# Tuning a minibinder against a DUF6922 domain-containing protein

The surface this binder covers is mostly helical, mixing aromatic and aliphatic side chains with several lysines. It belongs to a DUF6922 domain-containing protein from the Microgenomates group.

Target sequence: MANKLPRRFAKYFWDVDPKKIDLVVNDDYVIKRMLDLSETSGIKWLLKRYGVAKIKQVLRHSRGIKRKTAWFWMNVLNLPKEEIKCLRTPYQSTPFGV

Starting 69-residue minibinder: MSRLERMKALARERIRKFVPDDEEADEFADYIIEILDMVYGDDLEEVLPKLKLENIWEAYKYGKEVQEQ

Computed backbone of the complex, before any changes:
């Protein structure tokens, strides 16, 4: 049970069988999806389950997080934009320009 | 007053300077302080003045608008 996704968050993982998600093995995948899609309760769970350091690591190296999500967490976590892979490039900063 | 309540009050004061509707400003302040408390813990009182809450607000508002669509 400790390594299984809580059933209340299964709705964020429609493209896989949520029972097959392992929170240790698939940590990067779970963190990226929850940061992009979940609301306050999911975010609080994520911080409690994985800790700030792991979330920072995923944010820095992830290519699969939405730019808006990365922008939000960069400011919350007070990280330099240069450390965040998906924000380093000269992309447009508009909502459609990601 | 609890530490969390004190932090929320400080955030509300700052956020009201750039969010015109006080109810919306206070809702955002309560929301963001709970997240920041989990992130920073005991360091929050030192860190909060250094954070650019305007930038966090802008990102929050865009994300919320996207989810509504």

Every structure and binding verdict here comes from prediction, not measurement.

At the start, binder helix 2 lies against target K44, L47, W73 and their neighbours, while helix 4 covers target W71, F72, N75 and V76. All mutations are in the binder, and each round builds on the best design so far.

## Round 1: N55->T, Y62->Q, V66->E

In helix 4, N55 rests against target N75, while Y62 and V66 have no lasting contact. The model estimates that these mutations leave binding about the same, so they are not kept.

T55 touches target W71 and N75, Q62 reaches target K68, and E66 forms a salt bridge with that lysine. Binder A59 loses target W71, which may offset the gains.

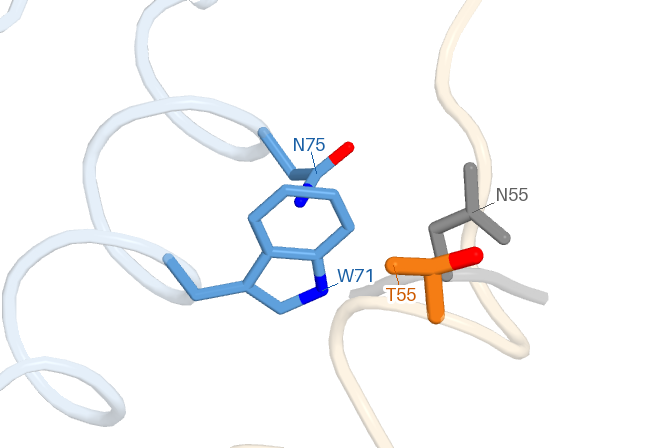
N55->T beside target W71 and N75, with the old side chain gray, the new one orange and target residues blue. Throughout, dashed lines are the polar contacts of just the one model drawn; the discussion ignores those that don't recur across predictions.

## Round 2: Y60->S

Y60, in helix 4, leans on target F72. Introduce serine and you get a predicted improvement in binding, making this the best design so far.

S60 still touches target F72, binder I35 gains target I43, and binder N55 hydrogen-bonds to target N75. The smaller side chain probably lets the helices settle more comfortably.

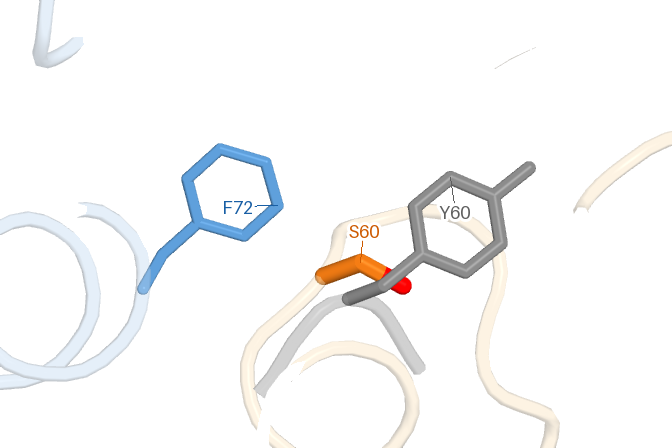
Y60->S beside target F72.

## Round 3: Y31->F, E34->N, V66->P

In helix 2, Y31 touches target T40 and E34 pairs with target K44, while V66 in helix 4 is free. Relative to the best design so far, these mutations are predicted to disfavor complex formation and are dropped.

F31 only grazes target T40 and F72, N34 loses the salt bridge, and P66 finds no partner. The lost charge pair or proline's strain on the helix could be responsible.

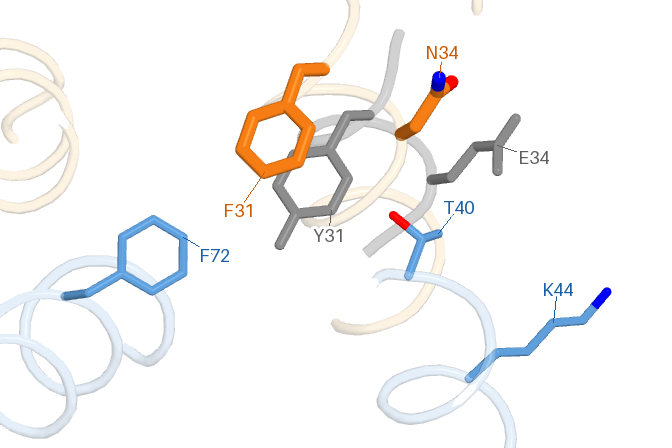
Y31->F and E34->N with target T40, K44 and F72.

## Round 4: I35->V, Y40->F

In helix 2, I35 sits against target I43 and W73, and Y40 hydrogen-bonds to the backbone of target V76 and L77. Basically, this pair pushes predicted binding far downward and is discarded.

V35 keeps only target W73. F40, lacking a hydroxyl, merely brushes its former partners. Either loss could matter.

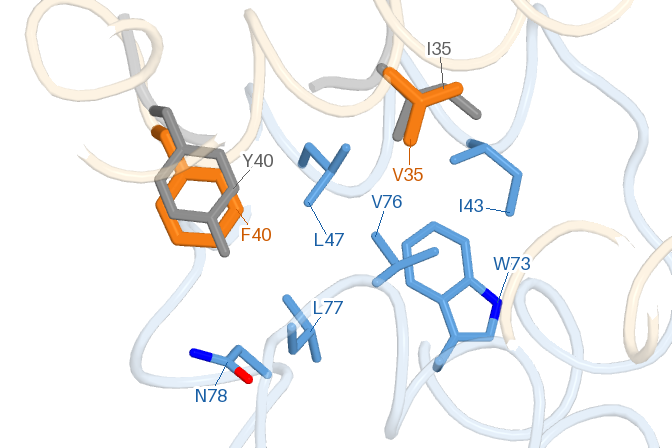
I35->V and Y40->F with target I43, W73, V76 and L77.

## Round 5: M38->D, L51->H

M38 in helix 2 lies across target K44, L47 and K48, and loop residue L51 meets target N78. The expected effect is weaker binding, so neither mutation stays.

D38 forms a salt bridge with target K44, and H51 hydrogen-bonds to the backbone of target V76. These apparently fail to repay losses elsewhere, including binder N55's hold on target N75.

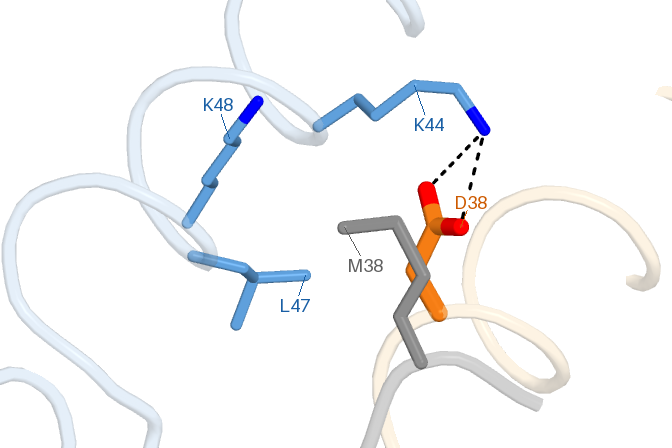
M38->D with target K44, L47 and K48.

## Round 6: L36->W, K61->H, V66->E

L36 in helix 2 touches target V76. In helix 4, K61 skims target E39 and V66 is unengaged. Predicted binding goes down sharply, and the set is rejected.

W36 hydrogen-bonds to the backbone of target V76 while binder Y40 loses that bond, and H61 and E66 hold nothing. Bulky tryptophan may be crowding its neighbours.

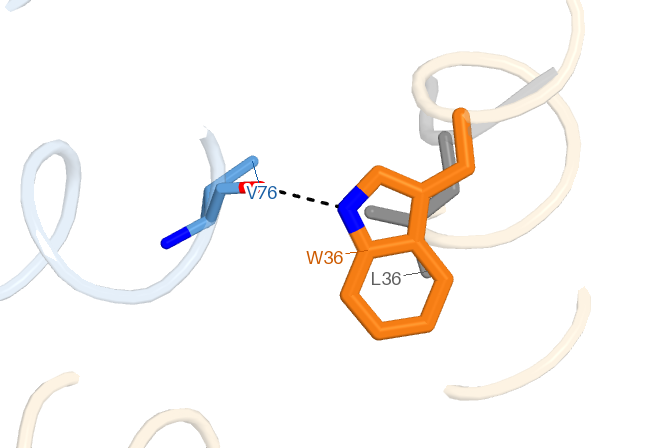
L36->W beside target V76.

## Round 7: L51->D, K61->L

L51 rests on target N78, and K61 just reaches target E39. The model estimates greatly diminished binding, so both originals stay.

Neither replacement holds the target. Binder I32 also loses target F72, and binder N55 loses target N75, suggesting that the loop leucine may help position nearby helices.

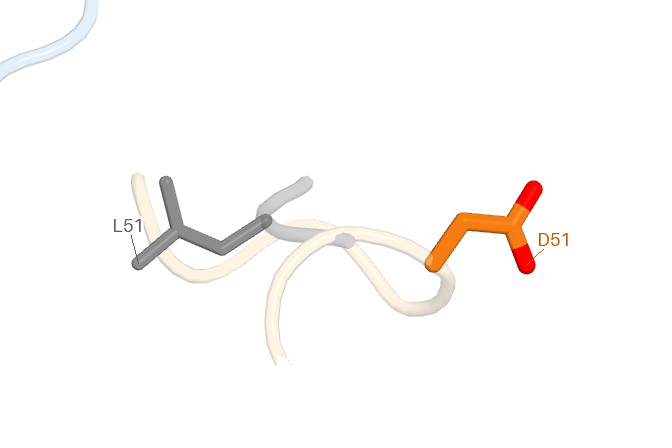
L51->D, with the old binder laid onto the new pose and no target residue near enough to draw.

## Round 8: I32->Q, I35->V

Along helix 2, I32 contacts target F72, and I35 contacts target I43 and W73. Introduce these mutations and you get a steep predicted decline in binding, so they are dropped.

Q32 keeps target F72 and V35 keeps target W73, but the pose moves and binder E34 loses its salt bridge. A polar or shorter side chain probably fits this greasy patch less well.

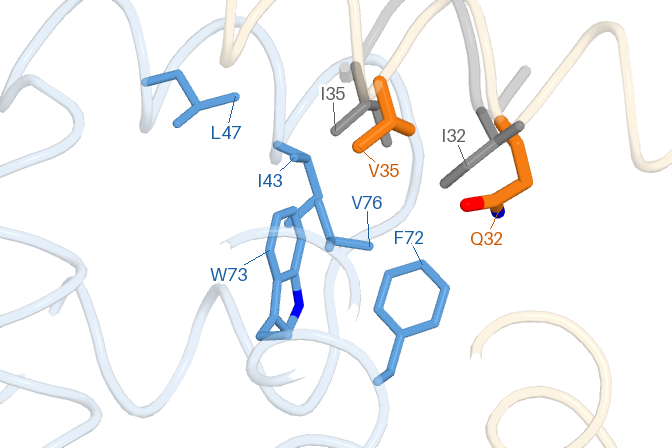
I32->Q and I35->V with target I43, F72 and W73.

## Round 9: Y31->R, Y40->L

Y31 meets target T40, and Y40 bonds to the backbone of target V76 and L77. Against the best design so far, this pair is predicted to strongly disfavor complex formation and is set aside.

R31 still touches target T40, whereas L40 disengages. Losing the tyrosine's hydrogen bonds is a plausible cause, as in round 4, though neither round isolates it.

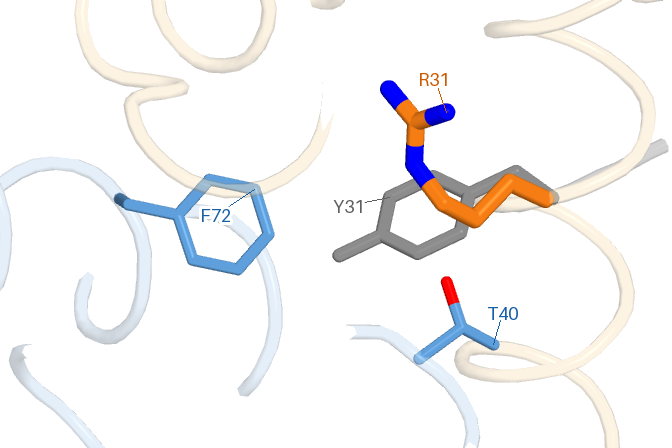
Y31->R with target T40 and F72.

## Round 10: L51->V, Q69->L

L51 contacts target N78, and terminal Q69 has no stable partner. Basically, these mutations push modelled binding downward and are not kept.

Neither new residue engages the target, and binder N55 stops packing against target N75. Valine may be too short to replace leucine here.

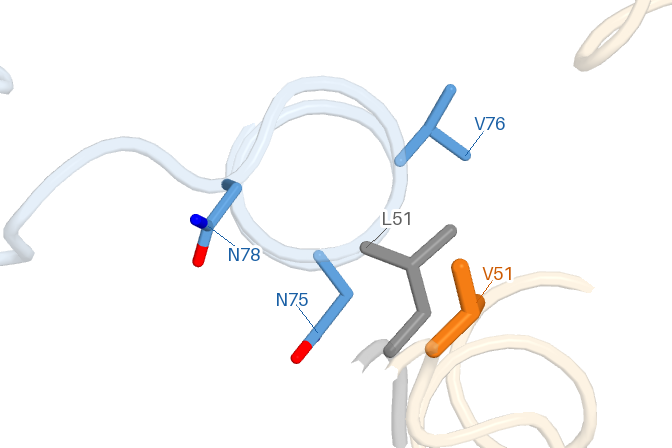
L51->V with target N75, V76 and N78.

## Round 11: Y31->F, M38->W

Y31 touches target T40, and M38 spans target K44, L47 and K48. The expected effect is much weaker binding, so the pair is discarded.

F31 meets target T40 and F72, while W38 keeps target L47 and K48 but loses target K44. These modest contact changes don't explain so large a drop.

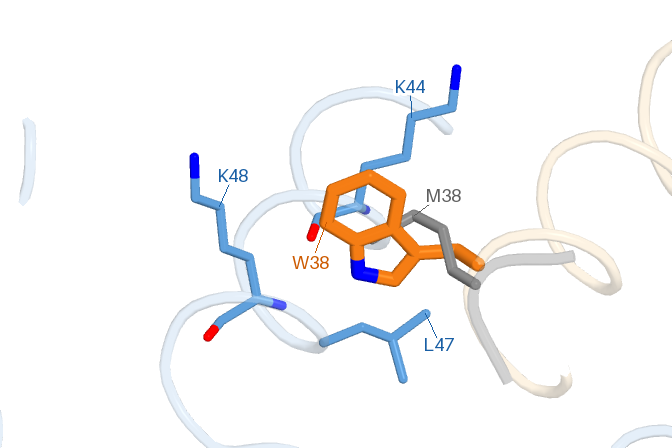
M38->W with target K44, L47 and K48.

## Round 12: M38->A, E58->K

M38 again starts against target K44, L47 and K48, and E58 in helix 4 has no lasting contact. Predicted binding goes up, and both mutations carry forward.

A38 only grazes target K44 and L47, and K58 grazes target K68. Binder S60 gains a backbone hydrogen bond with target K68, but binder Y31 and V39 lose contacts. Less bulk may ease the fit, although the contacts offer no clear explanation.

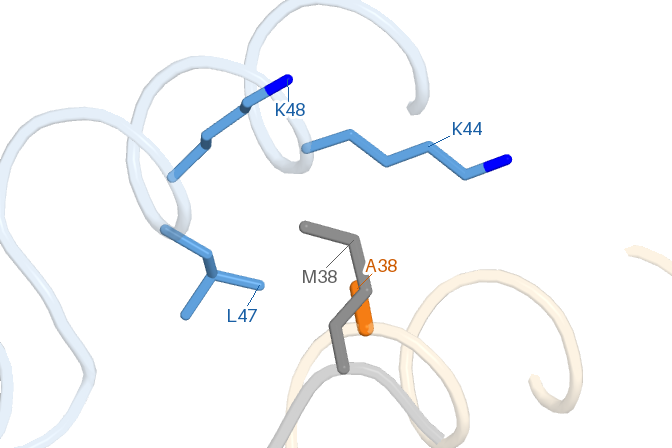
M38->A with target K44, L47 and K48.

## Round 13: I56->L, A59->M, G63->Y

In helix 4, I56 touches target F72, N75 and V76, A59 touches target W71 and F72, and G63 brushes target K68. The model estimates boosted binding, giving a new best design so far.

The pose adjusts, with L56 and M59 keeping the same partners. Y63 nestles against target T69, F72 and W73, hydrogen-bonding to target W73 and the backbone of target L35. Filling the space beside glycine probably helps, but the three mutations share the credit.

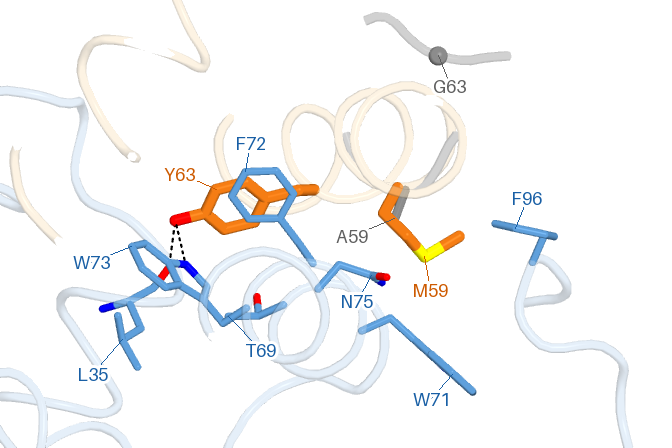
G63->Y and A59->M with target L35, T69, W71, F72 and W73, the old binder laid onto the new pose.

## Round 14: M59->P, Y62->E

M59 covers target W71 and F72, and Y62 now leans on target K68. Introduce these mutations and you get a large predicted decline in binding, so neither survives.

The pose changes, P59 scarcely reaches target W71, and E62 disengages. Proline likely distorts helix 4, and losing the tyrosine ring may add to the cost.

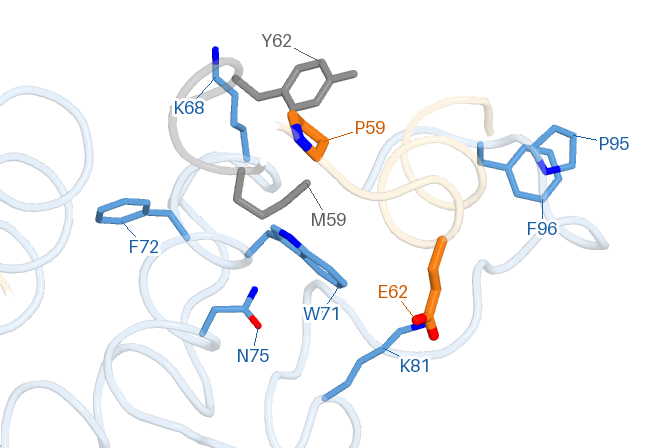
M59->P and Y62->E with target K68, W71 and F72.

## Round 15: I35->V

I35 now sits against target F72 and W73. Relative to the best design so far, valine is predicted to strongly disfavor complex formation and is rejected.

V35 touches target I43 and W73 in a shifted pose. Binder I32 loses target F72, and binder L56 loses target N75 and V76. One carbon here seems to influence how both helices sit, which could also contribute to rounds 4 and 8.

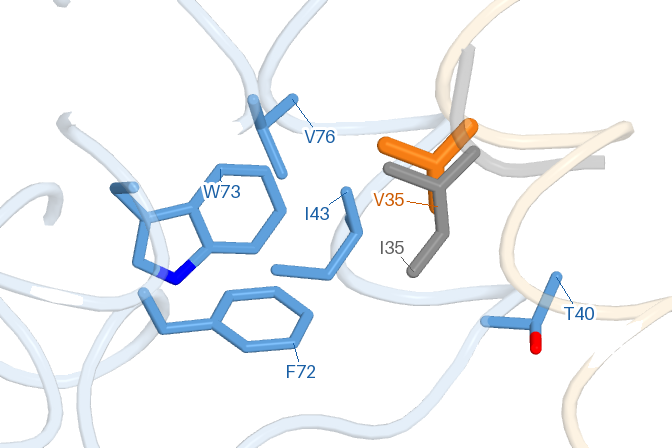
I35->V with target I43, F72 and W73.

## Round 16: E13->R, V66->A, Q67->N

E13 in helix 1 has no stable contact. In helix 4, V66 now meets target D36, K66 and K68, while Q67 touches target L37 and hydrogen-bonds to the backbone of target S38. This set pushes predicted binding far downward and is dropped.

The pose moves, and none of the new residues holds the target. The shorter side chains probably release the end of helix 4.

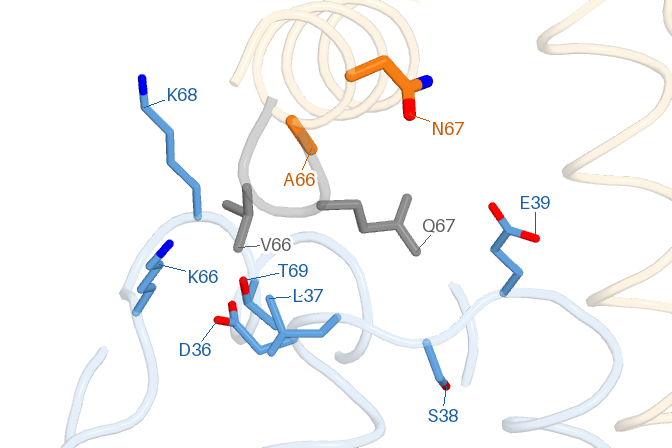
V66->A and Q67->N with target D36, L37, S38, K66 and K68.

## Round 17: I35->D

I35 lies against the rings of target F72 and W73. The expected effect of aspartate is far weaker binding, so isoleucine stays.

The model finds no reliable pose, leaving no contacts to interpret. Burying a charge against aromatic rings is probably too costly.

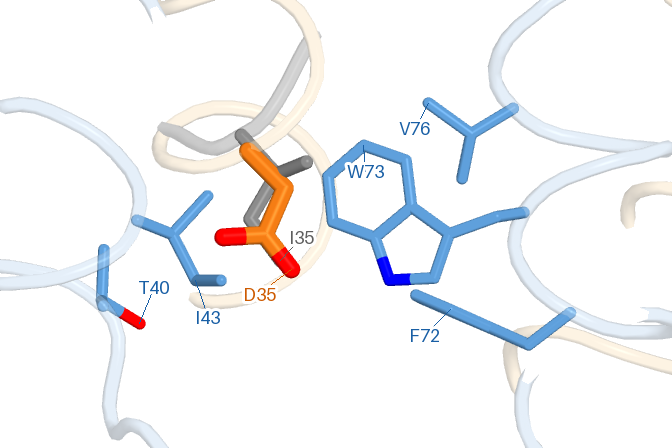
I35->D laid onto the earlier design's pose, with target I43, F72 and W73.

## What this target wants from a binder

The best design overall comes from round 13: MSRLERMKALARERIRKFVPDDEEADEFADYIIEILDAVYGDDLEEVLPKLKLENLWKMSKYYKEVQEQ

It carries M38->A, I56->L, E58->K, A59->M, Y60->S and G63->Y. Its interface is confidently modelled, and it is predicted to bind far better than the start.

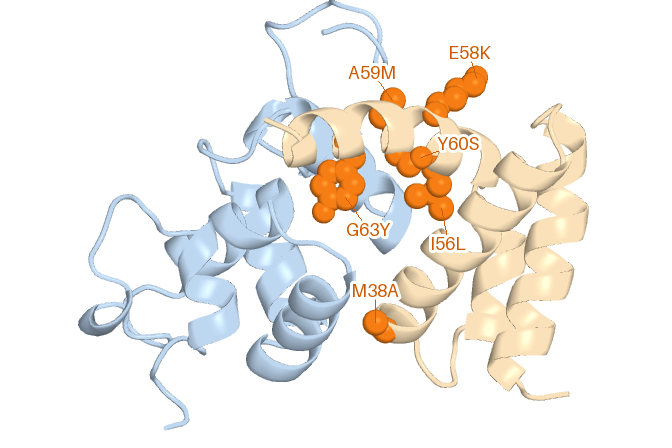
The final complex, with the target pale blue, the binder pale orange and side chains that differ from the start as orange spheres.

The predictions favor hydrophobic cover over target W71, F72, W73 and V76, supplied by binder I32, I35, L36, L56, M59 and Y63. Single mutations support isoleucine at binder position 35 and serine over tyrosine at 60. The other preferences are inferred from grouped mutations.

Around that core, the predictions favor binder tyrosines at 40 and 63 that hydrogen-bond to the target backbone, and glutamate at 34 opposite target K44. They also favor binder L51 in the loop, a small A38, and V66 and Q67 securing the end of helix 4.

They argue against shrinking or charging binder position 35, removing the hydroxyl at 40, adding tryptophan at 36 or 38, and putting proline in helix 4.